Mutating a minibinder against a Lokiarchaeota Mut7-C protein

The target is a Mut7-C RNAse domain-containing protein from a Candidatus Lokiarchaeota archaeon.

Target sequence: MKFLTDEMEGNLTSWLRFLGYDTKYAKDFEVKFGTPVEDDILIEQCFLEYRILITRDREMANRYRKKFLLLLSNNPEFYNGFEIESDEIITPLILLDTDDFVQSMAVLHHKFKIRLDYIPELARCSACNFTIKKVKDKSVFLEKIPEGVYQNNQDFWVCENNSCGKLYWIGGHFEDIYHKLDEVKKAIEESYN

Starting binder sequence: HPLSPSEQEQLNRLIERSFELGHKAAKTINKLRRDYPPDDPKAQKIIRINEQIIKDNVAAVNQ

In silico complex, binder last:
């Protein structure tokens, strides 16, 4: 299950990547397509790569629906590329009516049953969407890690994109991840009751 | 002239409903193509009906 987020969803993009979802961000396309990237180009990328669009822009969502419907008229099997398993009709599109992170994640979970558990082996780089790998020998990165972080952490992960090389560890960032995911789980449980 | 807020909401609901109906029709076509031979006359009749449903909804949202 893959996503594309519009330019307003930078924070949500980082979180989906941490949860292990291949998520392309609208601003990342500026290298190839210029600034700003037109909505129609982003929508076309969704259809080329079978990405679920996440946006707060109703006009963009309506344009997505019109173009998707036209694609279905030419090829009804087009939907199968998204690999969404359900007996219900599930549109590969989310129009968010909020900028609140907890509410946004709850909507994603209700509609697409996204995983709400952080699994480091599945995580992707929040900056560039590449996979991350566990570092076997943290001493290789001694000069790149603050001393307190190095001494207090045994496990590190590094982005597999050589031009990125971002390092990750369980600590302030990941503790915030667990707390935020617990908030989302509580919000989902309360919506059922 | 620009649509009023009420008219814009009606258009938004039309687009959403037309998409849902077209998507449901596409799912029906896919199921029949999976479950029946390509020359089954009953399945092909239903497929053509659903293809027309998709086309009608494309026309409705592009007025």
């Amino acid at each position: 299950m893959k996503f594309l987020t519009d330019e307003m969803e930078g924070n949500l993009t980082s979180w989906l990547r941490f949860l292990g979802y291949d998520t392309k961000y609208a601003k990342d396309f500026e290298v190839k397509f210029g600034t700003p990237v037109e909505d129609d180009i982003l929508i076309e990328q969704c259809f080329l790569e079978y990405r679920i669009l996440i946006t707060r822009d109703r006009e963009m969502a309506n344009r997505y629906r019109k173009k998707f419907l036209l694609l279905l008229s030419n090829n009804p099997e087009f939907y199968n590329g998204f690999e969404i398993e359900s007996d219900e009709i599930i549109t590969p599109l989310i129009l968010l009516d909020t900028d609140d992170f907890v509410q946004s994640m709850a909507v994603l979970h209700h509609k697409f049953k996204i995983r709400l558990d952080y699994i480091p082996e599945l995580a992707r780089c929040s900056a560039c969407n590449f996979t991350i790998k566990k570092v076997k020998d943290k001493s290789v990165f001694l000069e790149k890690i603050p001393e307190g972080v190095y001494q207090n952490n045994q496990d590190f992960w590094v982005c597999e994109n050589n031009s990125c090389g971002k390092l990750y560890w369980i600590g302030g960032h990941f503790e915030d991840i667990y707390h935020k995911l617990d908030e989302v789980k509580k919000a989902i449980e309360e919506s059922y009751n | 002239h620009p649509l009023s807020p009420s008219e814009q909401e009606q258009l938004n609901r039309l687009i959403e409903r037309s998409f849902e109906l077209g998507h449901k029709a596409a799912k029906t076509i896919n199921k029949l193509r999976r479950d029946y031979p390509p020359d089954d006359p009953k399945a092909q009749k239903i497929i053509r009906i659903n293809e027309q449903i998709i086309k009608d909804n494309v026309a409705a949202v592009n007025q």

All structures and binding changes here are computed predictions, not measurements.

1. The starting binder is the first parent. Its Asn12, in helix 1, touches target Arg58 and hydrogen-bonds to target Asn62. Does mutating asparagine 12 to aspartate weaken predicted binding? Prediction: No, it is about unchanged, and the parent stays. Asp12 keeps these contacts and forms a salt bridge with Arg58, while binder Glu16 loses its own bridge to that arginine.

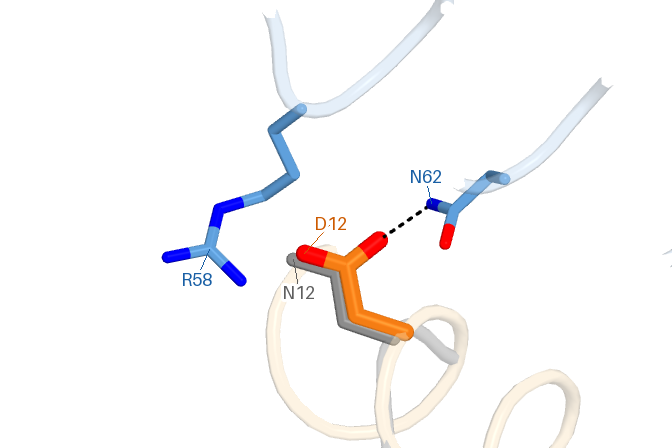
Asparagine 12 (gray) to aspartate (orange), with target Arg58 and Asn62 (blue). Only one of the repeated predictions is pictured each time, with dashes for its possible hydrogen bonds; the text follows the consensus of the predictions, so the two can differ.

2. Binder Val61, in helix 2, rests against target Lys66. Is valine 61 to leucine expected to increase affinity? Prediction: No; a large decrease is expected, and the parent stays. The variant has no reliable bound structure. The longer leucine may not fit here.

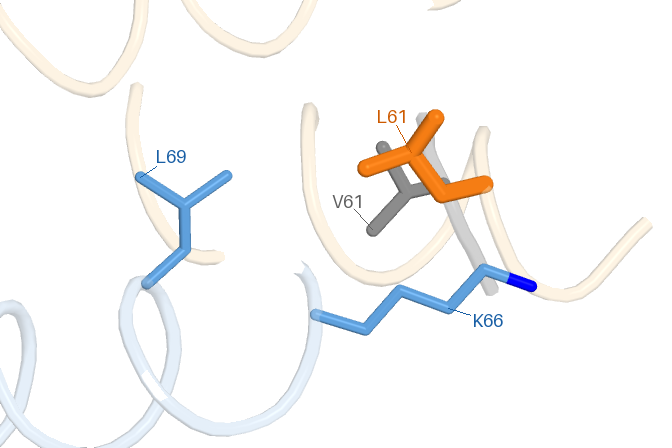
Valine 61 to leucine, with target Lys66 and Leu69.

3. Binder Ala26, in helix 1, sits against target Leu72 and Pro76. Is modelled binding preserved with alanine 26 to lysine? Prediction: No, it is greatly reduced, so the mutation is dropped. No dependable placement emerges, probably because a long, charged side chain suits this snug, nonpolar spot poorly.

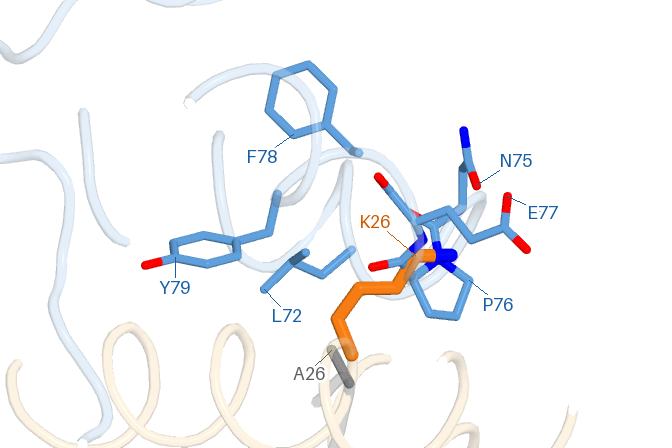
Alanine 26 to lysine, overlaid on the parent's pose, with target Leu72, Pro76 and Tyr79.

4. Binder Glu16, in helix 1, forms salt bridges with target Arg58 and Arg65 and lies along the latter. Could glutamate 16 to proline tighten the predicted hold? Prediction: No, the hold is far looser and the binding position uncertain. Proline removes the charge and cannot donate a backbone hydrogen bond, so it likely also distorts the helix. The parent stays.

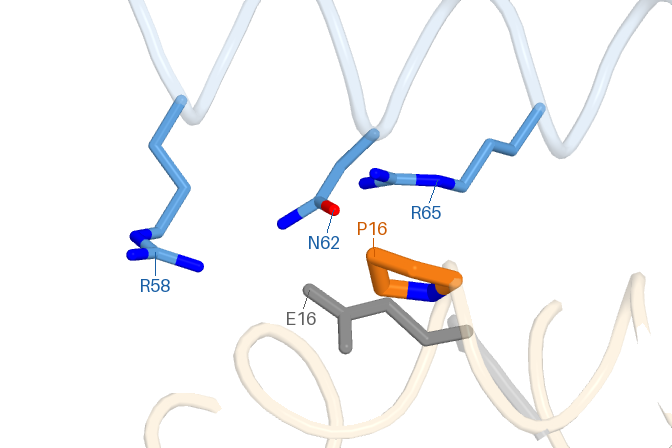
Glutamate 16 to proline, overlaid on the parent's pose, with target Arg58, Asn62 and Arg65.

5. Binder Asn30, in helix 1, touches target Glu77 and hydrogen-bonds to the backbone there and at Pro76. Does asparagine 30 to lysine make a weaker binder in the model? Prediction: Yes, much weaker, with no trustworthy complex, and the parent stays. Despite the nearby glutamate, lysine is probably too long to reproduce the amide's backbone bonds.

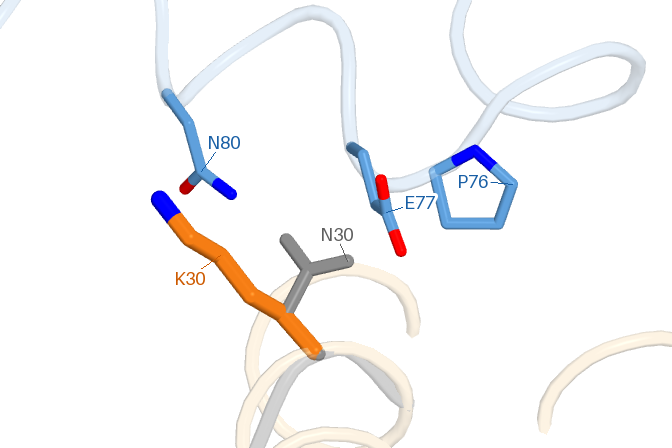
Asparagine 30 to lysine, overlaid on the parent's pose, with target Pro76, Glu77 and Asn80.

6. Binder Asn57, in helix 2, only grazes target Leu69. Is asparagine 57 to histidine expected to raise affinity? Prediction: No; a steep fall is expected, and the mutation is dropped. The binder's placement becomes unclear. So faint an original contact hardly explains this, though a rigid, polar ring may sit badly beside leucine.

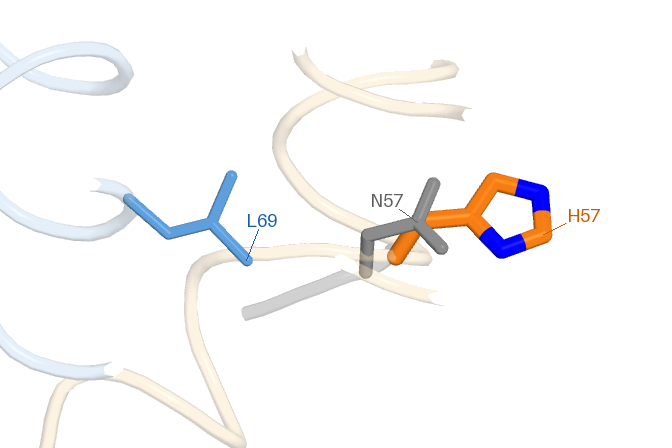
Asparagine 57 to histidine, overlaid on the parent's pose, with target Leu69.

7. The binder's own Asn62, in helix 2, has no consistent contact with the target. Is predicted binding preserved with asparagine 62 to tyrosine? Prediction: Preserved and improved; this variant becomes the parent. Tyr62 lies against target Lys66 and hydrogen-bonds to its backbone, although binder His23 loses contact with target Leu72. The longer aromatic side chain apparently reaches surface that asparagine leaves unused.

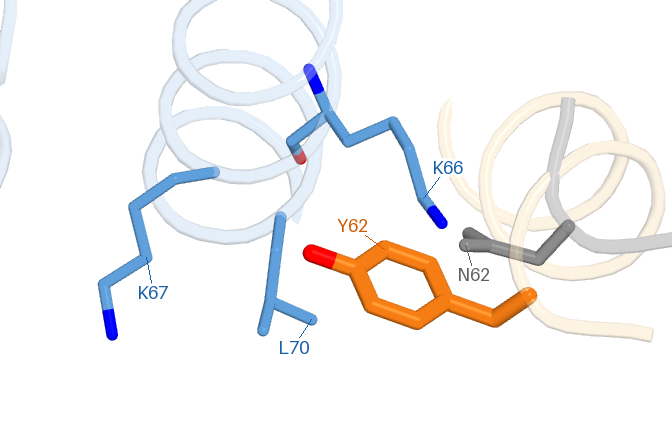
Binder asparagine 62 to tyrosine, with target Lys66, Lys67 and Leu70.

8. Binder Tyr62 now engages the side chain and backbone of target Lys66. Could tyrosine 62 to aspartate give a tighter modelled hold? Prediction: No, a far looser one, without a credible bound arrangement. Tyrosine stays. Aspartate presumably lacks its reach, but asparagine is short too, so the charge may also be unwelcome despite the neighboring lysines.

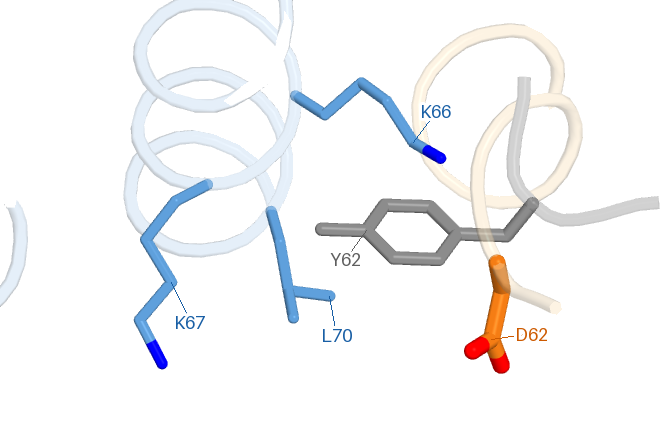
Tyrosine 62 to aspartate, overlaid on the parent's pose, with target Lys66, Lys67 and Leu70.

9. Binder Asn57 still just brushes target Leu69. Does asparagine 57 to leucine weaken predicted binding? Prediction: No, it strengthens it, and this variant becomes the parent. Leu57 settles against Leu69. Given the histidine result, the gain probably comes from a nonpolar match and not merely from added size.

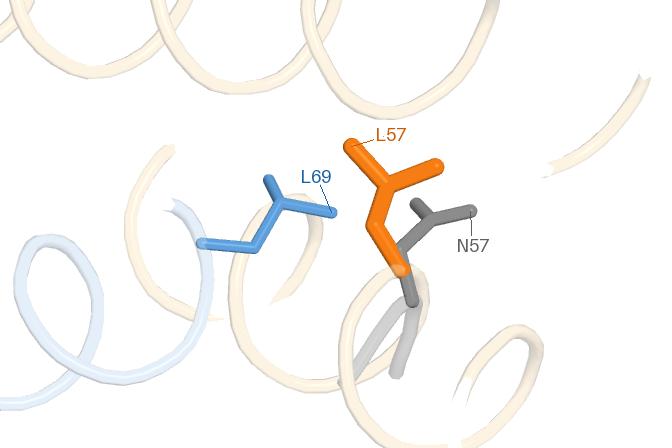
Asparagine 57 to leucine, with target Leu69.

10. Binder Phe19, in helix 1, nestles among target Arg65, Phe68, Thr91, Pro92 and Leu93. Is phenylalanine 19 to serine expected to increase affinity? Prediction: No; little change is expected, and phenylalanine stays. Ser19 still touches Arg65 and hydrogen-bonds to Thr91. Binder His23 trades its Thr91 contact for a hydrogen bond to the target's Ile90 backbone, and the backbone of binder Val61 bonds to target Lys66. These bonds may offset the lost ring.

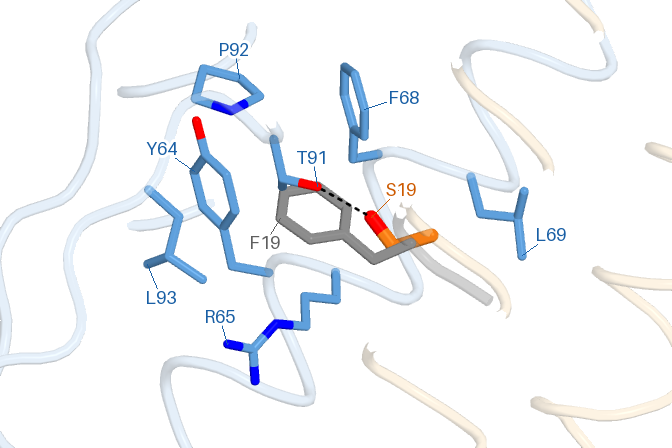
Phenylalanine 19 to serine, with target Arg65, Phe68, Thr91, Pro92 and Leu93.

11. Binder Asn12 still touches target Arg58 and hydrogen-bonds to target Asn62. With Leu57 and Tyr62 in the parent, is computed binding preserved with asparagine 12 to aspartate? Prediction: Yes, essentially preserved, and the parent stays. The salt bridge to Arg58 forms again, now without displacing another, which suggests this charge pair adds little.

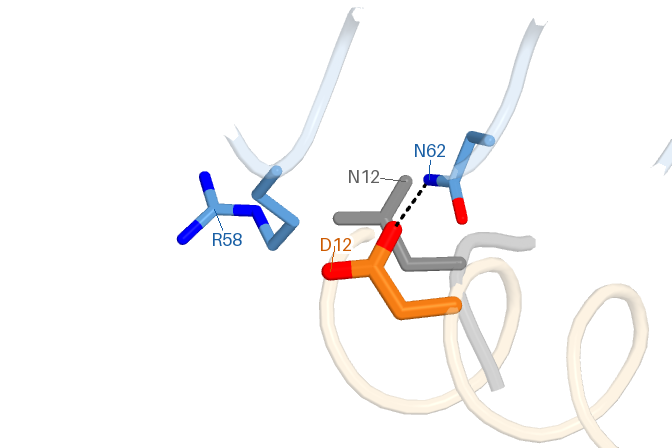
Asparagine 12 to aspartate, with target Arg58 and Asn62.

12. Binder Lys27, in helix 1, leans on target Tyr79 and Ile89 and hydrogen-bonds to the loop backbone at Ser86 and Glu88. Could lysine 27 to arginine tighten the predicted hold? Prediction: No, it stays similar, and lysine remains. Arg27 keeps Ile89, loses Tyr79 and bonds to the backbone of Asp87 and Glu88. Either long, positive side chain seems able to serve this loop.

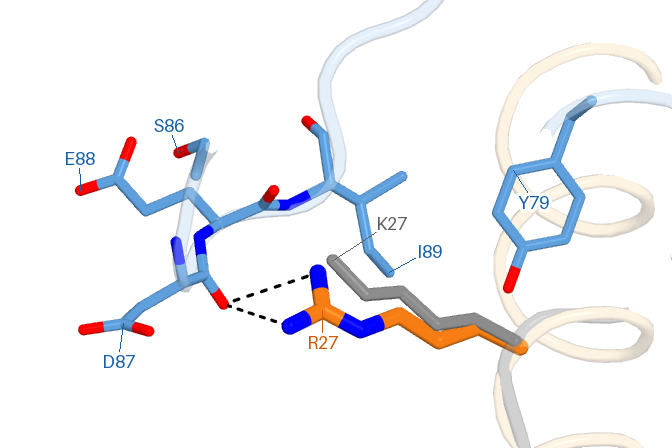
Lysine 27 to arginine, with target Tyr79, Ser86, Asp87, Glu88 and Ile89.

13. Binder Ala26 now touches target Leu72, Pro76 and Tyr79. Does alanine 26 to glycine make a weaker binder in the model? Prediction: Yes, far weaker, with no convincing complex, so alanine stays. Glycine removes the methyl group and tends to loosen helices. Together with the lysine result, this suggests a site fitted to a small nonpolar side chain.

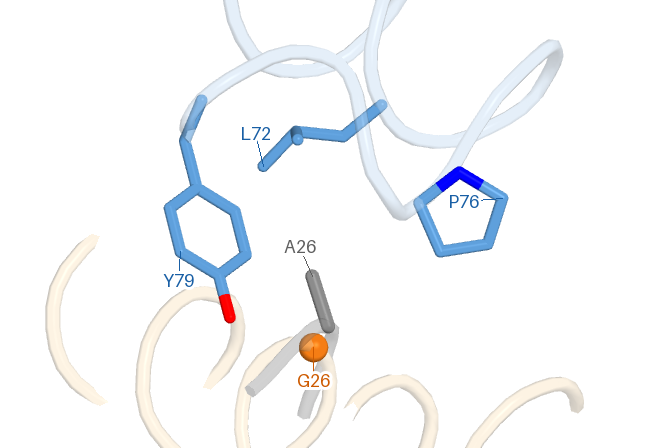
Alanine 26 to glycine, overlaid on the parent's pose, with target Leu72, Pro76 and Tyr79.

14. Binder Ile15, in helix 1, lies against target Asn62, Arg65 and Lys66. Is isoleucine 15 to valine expected to raise affinity? Prediction: No; about the same affinity is expected, and the parent stays. Valine touches the same residues, so isoleucine's extra carbon appears dispensable.

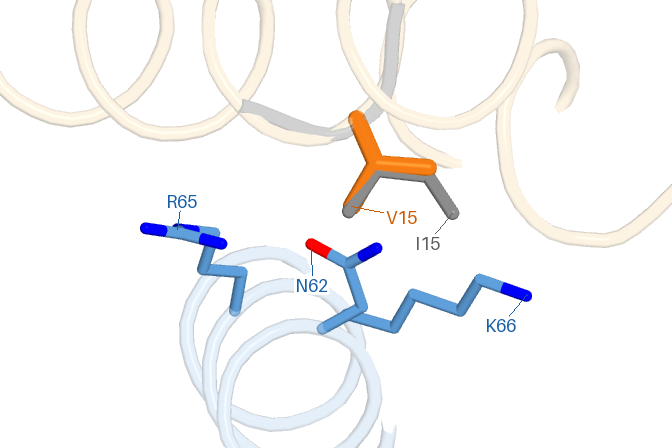
Isoleucine 15 to valine, with target Asn62, Arg65 and Lys66.

15. Binder His23, in helix 1, is surrounded by target Phe68, Tyr79, Ile89 and Thr91. Is predicted binding preserved with histidine 23 to isoleucine? Prediction: Preserved and improved, making this the parent. Ile23 keeps the same neighbors and probably suits their largely hydrophobic character better. Binder Asn30 gains a hydrogen bond to target Asn80. The gain comes despite binder Glu9 losing a salt bridge to target Arg58, and binder Ala26 and Lys27 parting from target Tyr79 and Ile89, respectively.

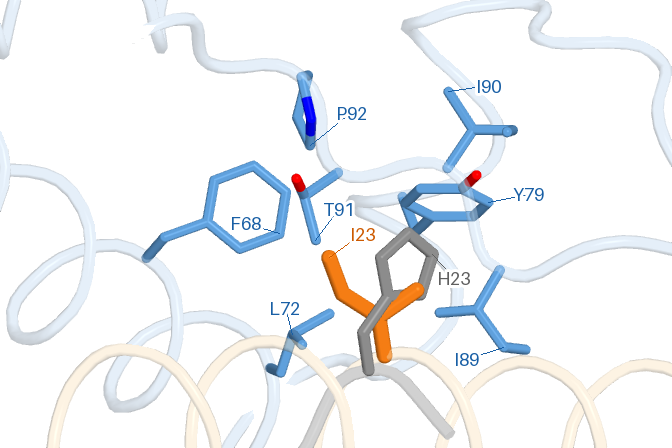
Histidine 23 to isoleucine, with target Phe68, Tyr79, Ile89 and Thr91.

16. Binder Glu20, in helix 1, only skims target Ile89 and Thr91. Could glutamate 20 to leucine give a tighter modelled hold? Prediction: No, the hold stays similar, and glutamate remains. Leu20 presses on both residues, and binder Lys27 regains Ile89. The contacts do not explain why this brings no benefit.

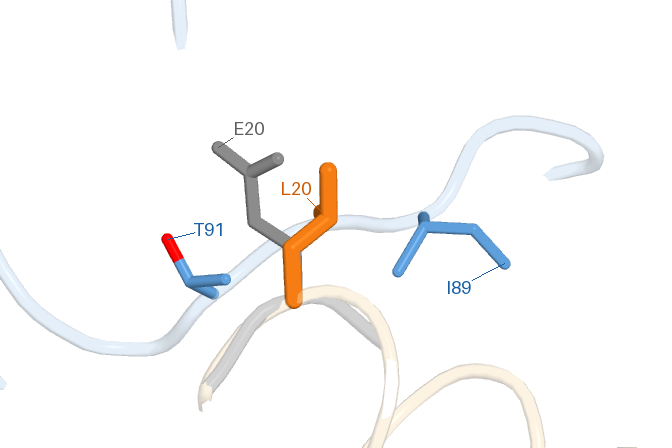
Glutamate 20 to leucine, with target Ile89 and Thr91.

17. Binder Arg33, in helix 1, makes glancing contact with target Pro76. Does arginine 33 to aspartate weaken predicted binding? Prediction: No, it is about unchanged, and the parent stays. Asp33 lies near the similarly charged target Glu77, while binder Lys27 regains target Ile89. Water may soften the repulsion at this edge of the interface.

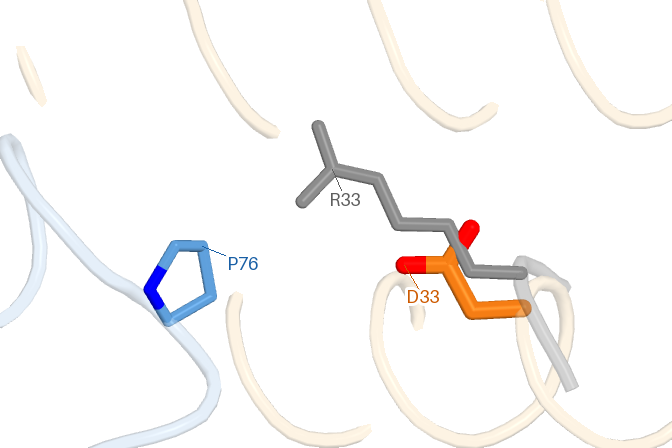
Arginine 33 to aspartate, with target Pro76.

The best design is the trial 15 variant, carrying histidine 23 to isoleucine, asparagine 57 to leucine and asparagine 62 to tyrosine. It has a confidently modelled interface and is predicted to bind far better than the starting binder.

Final binder sequence: HPLSPSEQEQLNRLIERSFELGIKAAKTINKLRRDYPPDDPKAQKIIRINEQIIKDLVAAVYQ

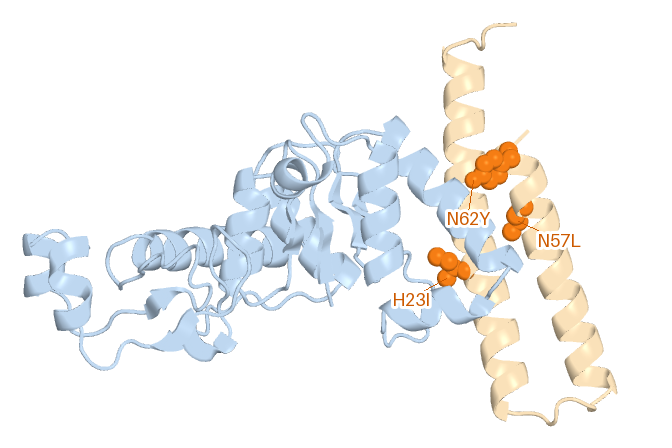
The final complex, with the target pale blue, the binder pale orange and the changed side chains as orange spheres.

For this target, the predictions favor well-fitted hydrophobic contacts supported by hydrogen bonds to its backbone. In binder helix 1, they favor isoleucine at 23 against target Phe68, Tyr79, Ile89 and Thr91, alanine at 26 against Leu72 and Pro76, and asparagine at 30 bonding to Pro76 and Asn80. Either lysine or arginine at 27 serves the target's loop. In helix 2, they favor leucine at 57 against target Leu69, a compact valine at 61, and tyrosine at 62 bonding to the backbone of Lys66 and Lys67.

Binder positions 12, 15, 19, 20 and 33 tolerate the mutations tried, without a clear predicted gain. The predictions argue against proline at 16, lysine or glycine at 26, lysine at 30, histidine at 57, leucine at 61 and aspartate at 62. A nearby opposite charge on the target is not, by itself, reason to expect tighter binding.